A phenylalanine sits at the heart of this site, on a helix that also carries two aspartates and two arginines, next to the edge of a β-strand. The target is a PqqD family protein from Actinomycetes, possibly a single domain of it, and the binder is a nanobody, numbered sequentially along its chain. Every structure and outcome here is computed, so any statement about binding is a prediction.

Target: MSEEPTIRLRPGAVSWREAEGEVIALDLGTSDYLGVNATGAALWTRIAEGSTEAELVGVLQAQFDVSADRAAADVAAFVGDLRTRGLLET

Starting nanobody: QVQLQESGGGLVQPGGSLRLSCAASGTISKYSPTGWYRQAPGKERELVASITGPFLFSYAESVEGRFTISRDNVKNTLYLQMNSLKPEDTAMYYCRDEDEESWGQGTQVTVSS

Predicted structure:
């Protein structure tokens, strides 16, 4: 039984690019520009290809030396913000 | 309740730079949206830039690429670095936690040739 939903950017929601380890994204629904710092860009690029919350937590722990509790909280907040903005597949 | 005070405004020539600061007396949570707003004479107050969560920042189209928002959680200070300033950026600038219902006095930015 799979209980890990795929977290993926919704097609047509953003136009984005990577620059110097960060992400610049244009929210195509609101015309707001979003900046994603280096830590968030590591998560963003995984989400662009499709990921799970567990995989994203692992990225923070492995690449940024973040404790498990902090990594879980930061991933939940980041994914939640993207979901609230309507940027993720449902 | 957080009390916020803006500083760093001034008179600058087009193409110049300013750095605004917003000192907070309480704790600004990195998970709560915080932002910079501005109001030019005769116009509605508008959001300029915000920190909307960990790692994520939002900018108005008119300032993208020129303005950078940041926060120093140790100092409880929110910043707005403004580069390549234009006369259209002339306004009173305010910082605000999204949950605040009142505005401070702000800091004036005037860009004139």
């Amino acid at each position: 039984m799979s209980e890990e939903p795929t977290i993926r950017l919704r097609p047509g929601a953003v136009s984005w690019r990577e620059a110097e380890g960060e992400v610049i994204a244009l929210d195509l629904g609101t015309s707001d520009y979003l900046g994603v710092n280096a830590t968030g860009a590591a998560l963003w690029t995984r989400i662009a290809e499709g990921s799970t919350e567990a995989e994203l937590v692992g990225v923070l722990q492995a690449q940024f030396d973040v404790s498990a509790d902090r990594a879980a909280a930061d991933v939940a907040a980041f994914v939640g913000d993207l979901r609230t903005r309507g940027l993720l597949e449902t | 309740q957080v009390q916020l005070q803006e500083s760093g405004g001034g008179l600058v020539q087009p193409g110049g730079s300013l750095r605004l600061s917003c000192a907070a007396s309480g704790t600004i949570s990195k998970y709560s949206p915080t932002g910079w707003y501005r109001q030019a004479p005769g116009k509605e107050r508008e959001l300029v830039a915000s920190i909307t969560g960990p790692f994520l920042f939002s900018y108005a189209e008119s300032v993208e690429g020129r303005f950078t928002i940041s926060r120093d959680n140790v100092k409880n200070t929110l910043y707005l670095q403004m580069n390549s300033l234009k006369p259209e950026d002339t306004a009173m600038y305010y910082c605000r936690d999204e949950d605040e219902e009142s505005w401070g006095q702000g800091t004036q930015v005037t860009v004139s040739s």

The nanobody's CDR2 runs along the target's strand, with F55, F57 and Y59 making backbone hydrogen bonds to target N37, G35 and Y33. Its P54 and F55 lie against the central phenylalanine, F78, while T52 hydrogen-bonds to target D81 and R85. From CDR1, K30 and Y31 reach target D74. Each mutant is made from the running best and compared with it, and all changes are in the nanobody.

P54→I/F55→P/F57→N ranks far worse. The model cannot place this mutant reliably, so no new contacts can be read. Proline has no backbone NH and cannot fill the space of F55's ring, which may undermine both the pairing with target N37 and the packing on F78.

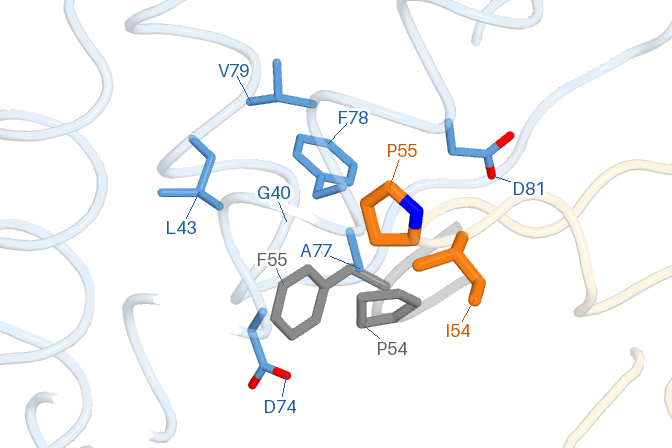
F55→P and P54→I laid onto the earlier pose near target D74, A77 and F78, with old side chains gray, new ones orange and target residues blue. Dashes in these pictures mark polar contacts in a single prediction; only those that persist from model to model count as bonds in the text.

K30→P/T52→S/L56→N is predicted to be very damaging, and its pose is uncertain. It removes the lysine that pairs with target D74 and alters both residues touching target D81, but the blame cannot be apportioned.

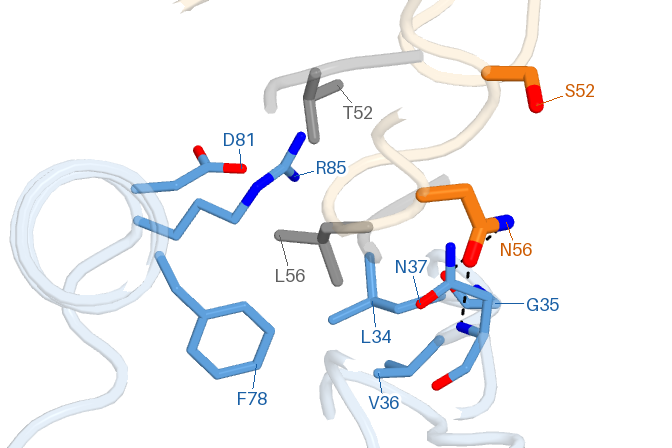
L56→N and T52→S near target L34, F78, D81 and R85.

K30→E/P54→W/S58→V is predicted to stabilize the complex greatly and becomes the running best. K30 pairs with target D74 but lies near the like charge of R70, whereas E30 forms a salt bridge with R70, and Y31 gains a hydrogen bond to that arginine. W54 packs against target N37 and T39, taking over from F55 there, and adds a backbone hydrogen bond to N37. V58 rests on target D32 and R85, which serine only grazes. Better charge matching and fuller packing may both contribute.

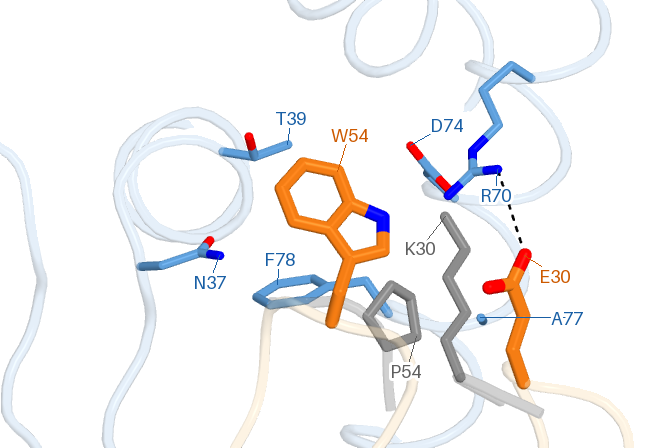
P54→W and K30→E with target N37, T39, R70 and D74.

Y31→F ranks worse. The ring still lies on target A73 and A77, but its hydrogen bonds and packing with R70 and D74 are gone. Since only a hydroxyl is removed, that group probably anchors the ring between the two charged residues.

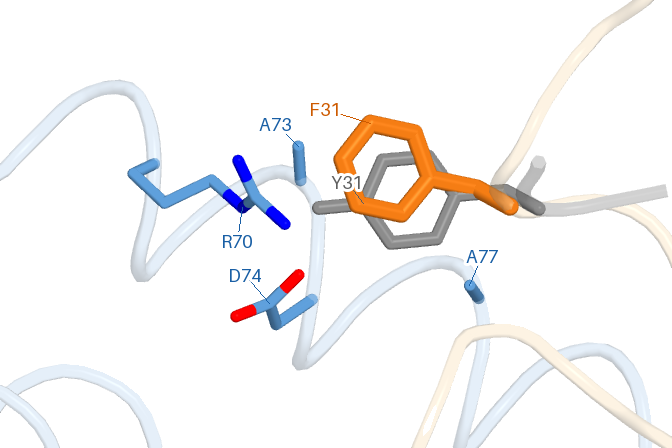
Y31→F beside target R70, A73, D74 and A77.

E30→W/F57→W/V58→F is predicted to be very harmful. W57 adds packing along target G35 to N37, and F58 trades target D32 for L34. W30, however, finds no stable partner, and the extra aromatic surface apparently does not repay the lost salt bridge to target R70.

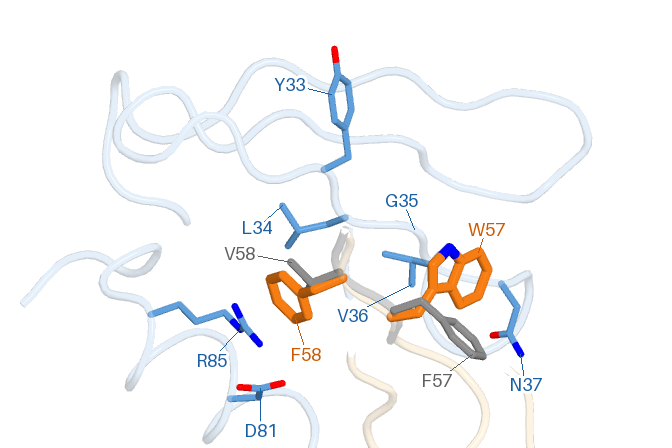
V58→F and F57→W along target L34, G35, V36, N37 and R85.

Y31→F/S50→N/L56→F ranks far worse, with no reliable pose. Besides repeating the loss of the hydroxyl, it enlarges S50, which hydrogen-bonds to target R85, and L56, which fits against target L34 and D81. Crowding is possible but unproven.

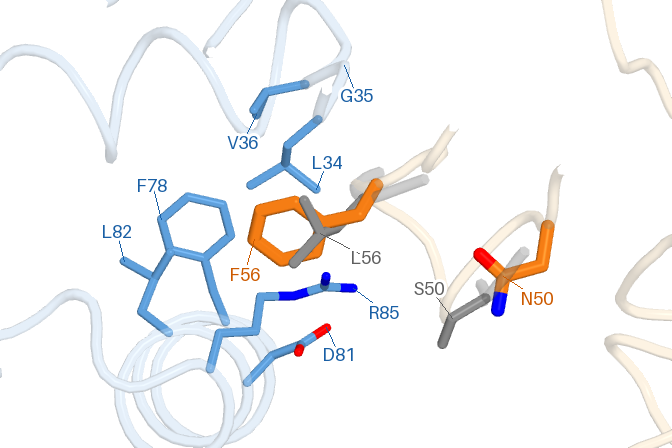
L56→F and S50→N near target L34, D81 and R85.

T52→D/F55→L is predicted to be tolerated, without gain, and is not kept. D52 forms a salt bridge with target R85 but sits near the like charge of D81, and S50 loses its bond to R85, so these effects may cancel. L55 keeps the backbone bond to target N37 and the contact with F78, suggesting that an aromatic ring is not essential here.

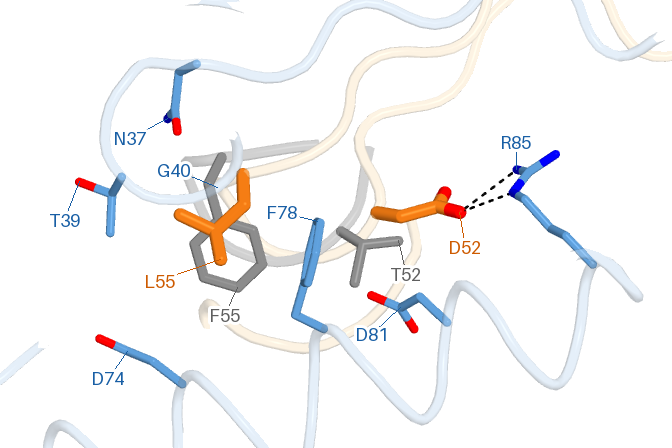
F55→L and T52→D with target N37, F78, D81 and R85.

Y31→H/T52→R/F57→G is predicted to destabilize the complex severely. R52 gains a salt bridge with target D81, and G57 retains the backbone bond to target G35. But H31 merely brushes target A77, giving up tyrosine's hydrogen bonds, and L56 leaves target L34. One new ion pair does not rescue the mutant.

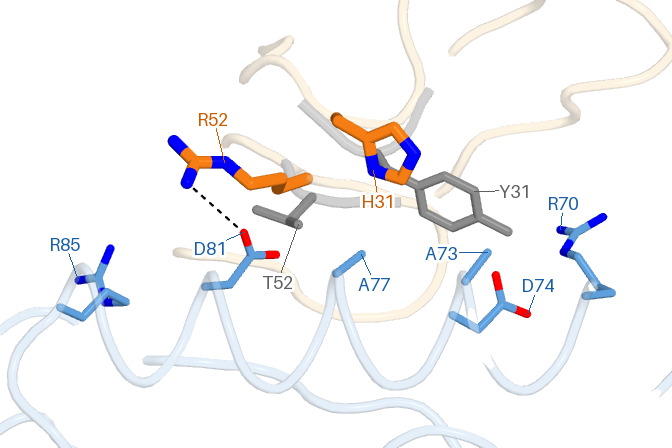
Y31→H and T52→R with target R70, D74, A77 and D81.

F57→H/Y59→K ranks far worse, and the model settles on no dependable pose. The original residues bond to target G35 and Y33 through their backbones, so the contacts do not explain the loss. Their aromatic side chains may help hold the nanobody's strand in shape.

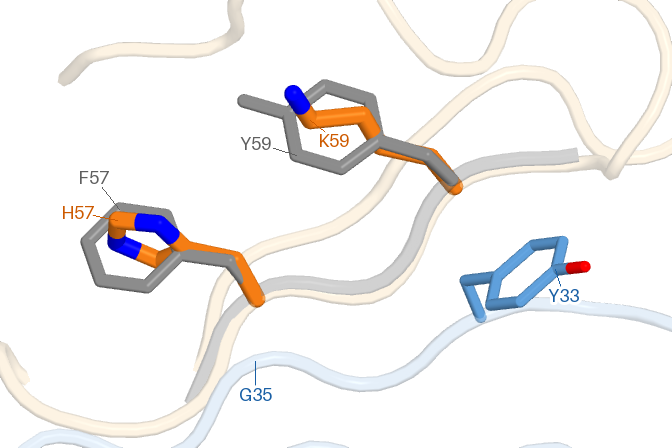
F57→H and Y59→K opposite target Y33 and G35.

Y31→F/L56→I/F57→W is predicted to be strongly damaging. F31 again lacks the hydrogen bonds to target R70 and D74, and I56 touches target F78 in place of L34. W57 broadens its contact with the target's strand, as before, without any net benefit to the mutant.

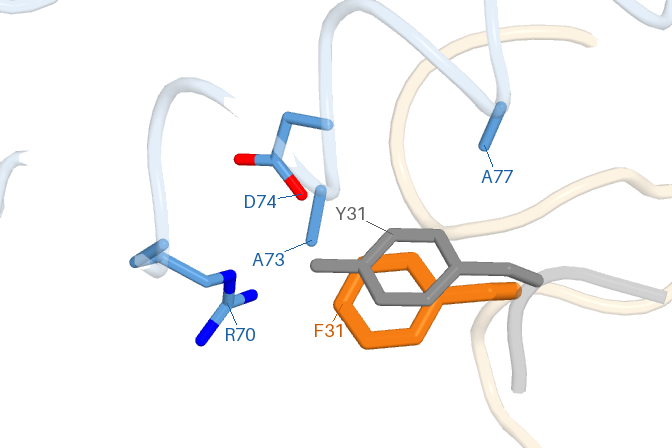
Y31→F against target R70, A73, D74 and A77.

With Y31→W/F57→I/Y59→F, the design ranks far worse and cannot be positioned with confidence. Tryptophan lacks the hydroxyl that reaches target R70 and D74, a plausible cost, though the two strand changes may share responsibility.

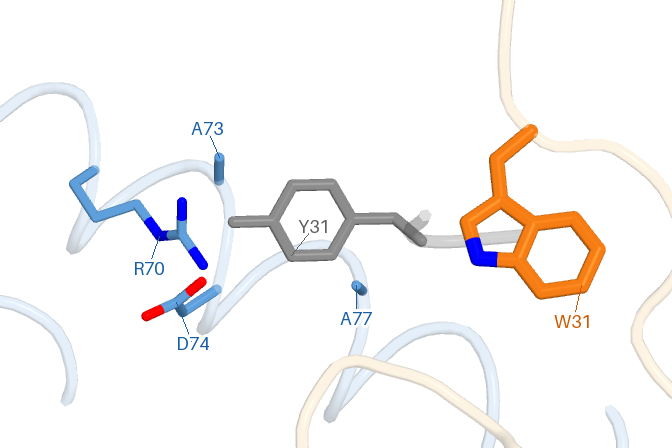
Y31→W laid onto the earlier pose beside target R70, A73, D74 and A77.

T52→A is predicted to be advantageous and is carried forward. Alanine gives up threonine's hydrogen bond to target D81 but still packs there. The backbone of neighboring G53 now bonds to D81 and F55 gains contact with target A77, although S50 loses target R85 and L56 loses D81. A smaller side chain perhaps lets the loop settle more comfortably on the helix.

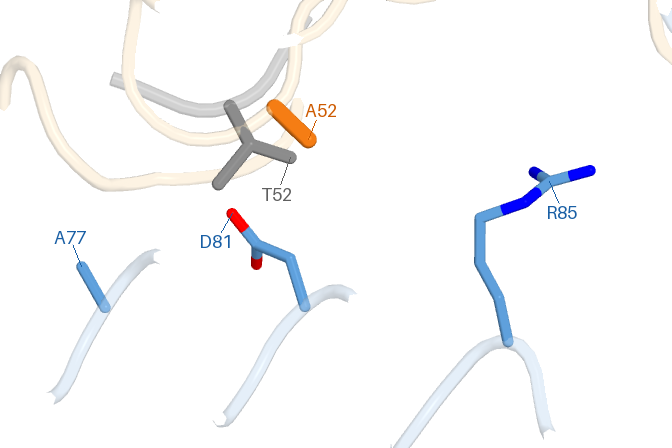
T52→A near target A77, D81 and R85.

F55→W is predicted to be harmless but no improvement, so phenylalanine stays. Tryptophan preserves the backbone bond to target N37 and the packing on D74, A77 and F78. It gains a hydrogen bond to target D81 while G53 loses one and W54 leaves target T39, which looks like an even trade.

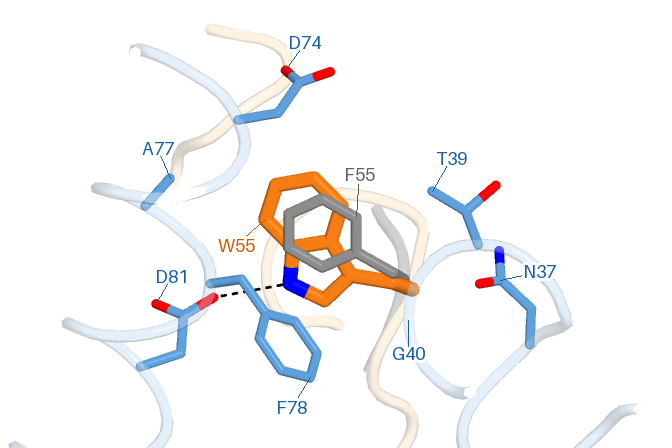
F55→W among target N37, D74, A77, F78 and D81.

Y31→W/A52→R/L56→Y is predicted to destabilize the complex greatly. Y56 packs on target V36 and F78 and hydrogen-bonds to D81, but W31 holds no lasting contact and R52 only skims the helix. V58 also leaves target R85. The larger side chains seem to disturb more than they add.

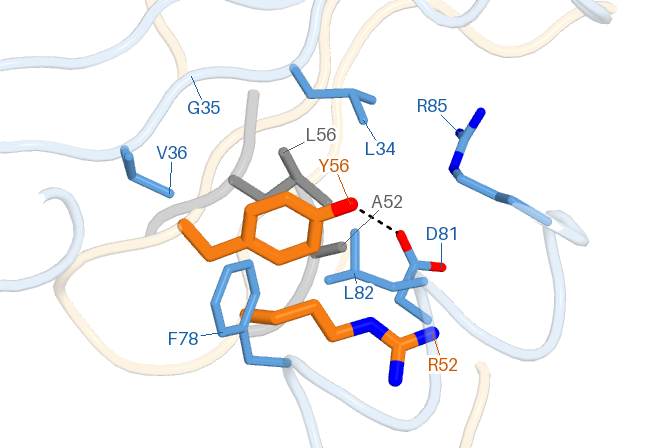
L56→Y and A52→R near target V36, F78, D81 and R85.

P33→T/E98→D ranks better and becomes the running best. The nanobody's residue 33 in CDR1 scarcely reaches target D81 in either form, and residue 98 in CDR3 has no consistent target contact. G53 even loses its bond to D81. The contacts do not explain the gain, which might reflect the nanobody's own loop conformations.

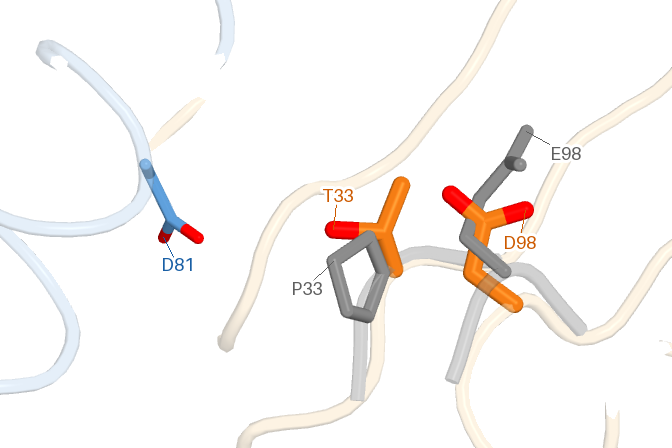
P33→T and E98→D, shown with target D81.

W54→R/Y59→N ranks about the same and is not adopted. R54 keeps the backbone bond to target N37 and forms a salt bridge with D74, though near the like charge of R70, while F55 takes over the packing on T39. N59 still pairs with target Y33, so position 59 need not be aromatic, at least in this combination.

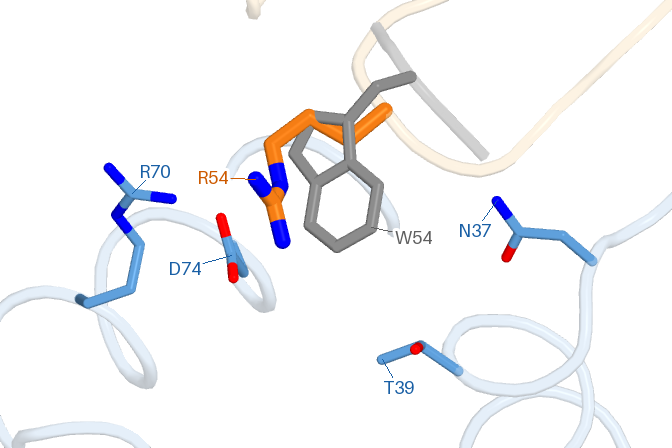
W54→R with target N37, T39, R70 and D74.

E30→Y/F55→Y/F57→M is predicted to be very harmful. Both backbone bonds survive, but Y55 loses contact with target D74. Y30 cannot form the salt bridge to target R70, and Y31 loses its hydrogen bond to R70 too, hinting that E30 helps organize this corner.

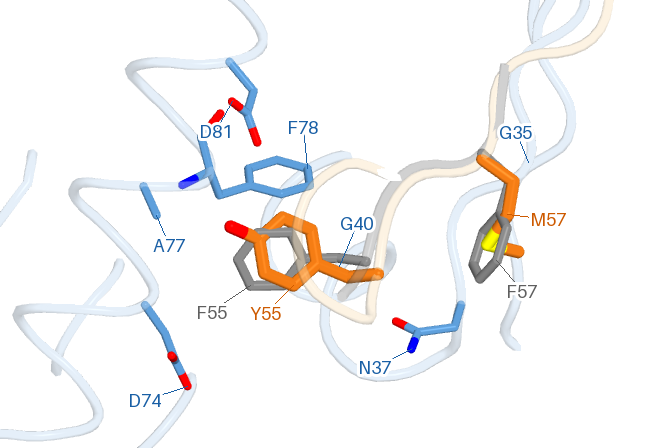
F55→Y and F57→M near target G35, N37, D74 and F78.

G53→N/F57→I/Y59→P ranks far worse. I57 still pairs with target G35, but P59, lacking a backbone NH, loses the bond to target Y33. N53 adds little contact, while A52, F55 and V58 slip off target D81, A77 and D32, respectively. The interrupted strand pairing is a likely contributor.

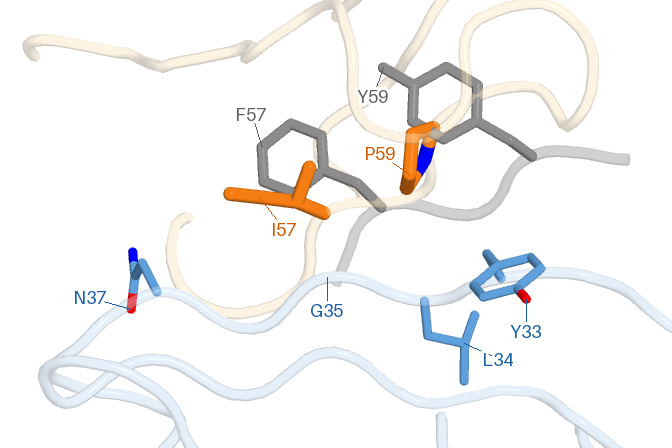
F57→I and Y59→P along target Y33, L34, G35 and N37.

The best design overall carries K30→E/P33→T/T52→A/P54→W/S58→V/E98→D. It ranks far better than the start, and its interface is predicted with confidence.

Final nanobody: QVQLQESGGGLVQPGGSLRLSCAASGTISEYSTTGWYRQAPGKERELVASIAGWFLFVYAESVEGRFTISRDNVKNTLYLQMNSLKPEDTAMYYCRDDDEESWGQGTQVTVSS

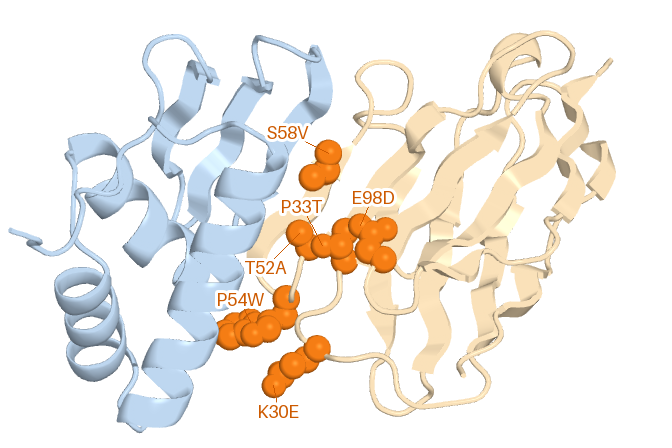
The whole final complex, with the target pale blue, the binder pale orange and the side chains that differ from the start as orange spheres.

The predictions favor a binder that pairs with the target's strand while covering the neighboring helix. Nanobody positions 55, 57 and 59 supply backbone bonds to target N37, G35 and Y33. Position 55 also wants a sizeable hydrophobic side chain against target F78, with phenylalanine, tryptophan and apparently leucine all acceptable. F57 is best retained, since every mutant replacing it ranks far worse, though always alongside other changes.

On the helix, the predictions favor glutamate at nanobody position 30 for target R70, tyrosine at 31 to bridge R70 and D74, and a small alanine at 52 beside D81. The evidence is cleanest for the last two, each tested alone. Tryptophan at 54 and valine at 58 fill out the interface, although arginine at 54 appears tolerable. They argue against removing the hydroxyl of Y31, exchanging E30 for an aromatic residue, putting proline in the pairing strand, and adding bulk at 52 or 56 merely to gain contacts.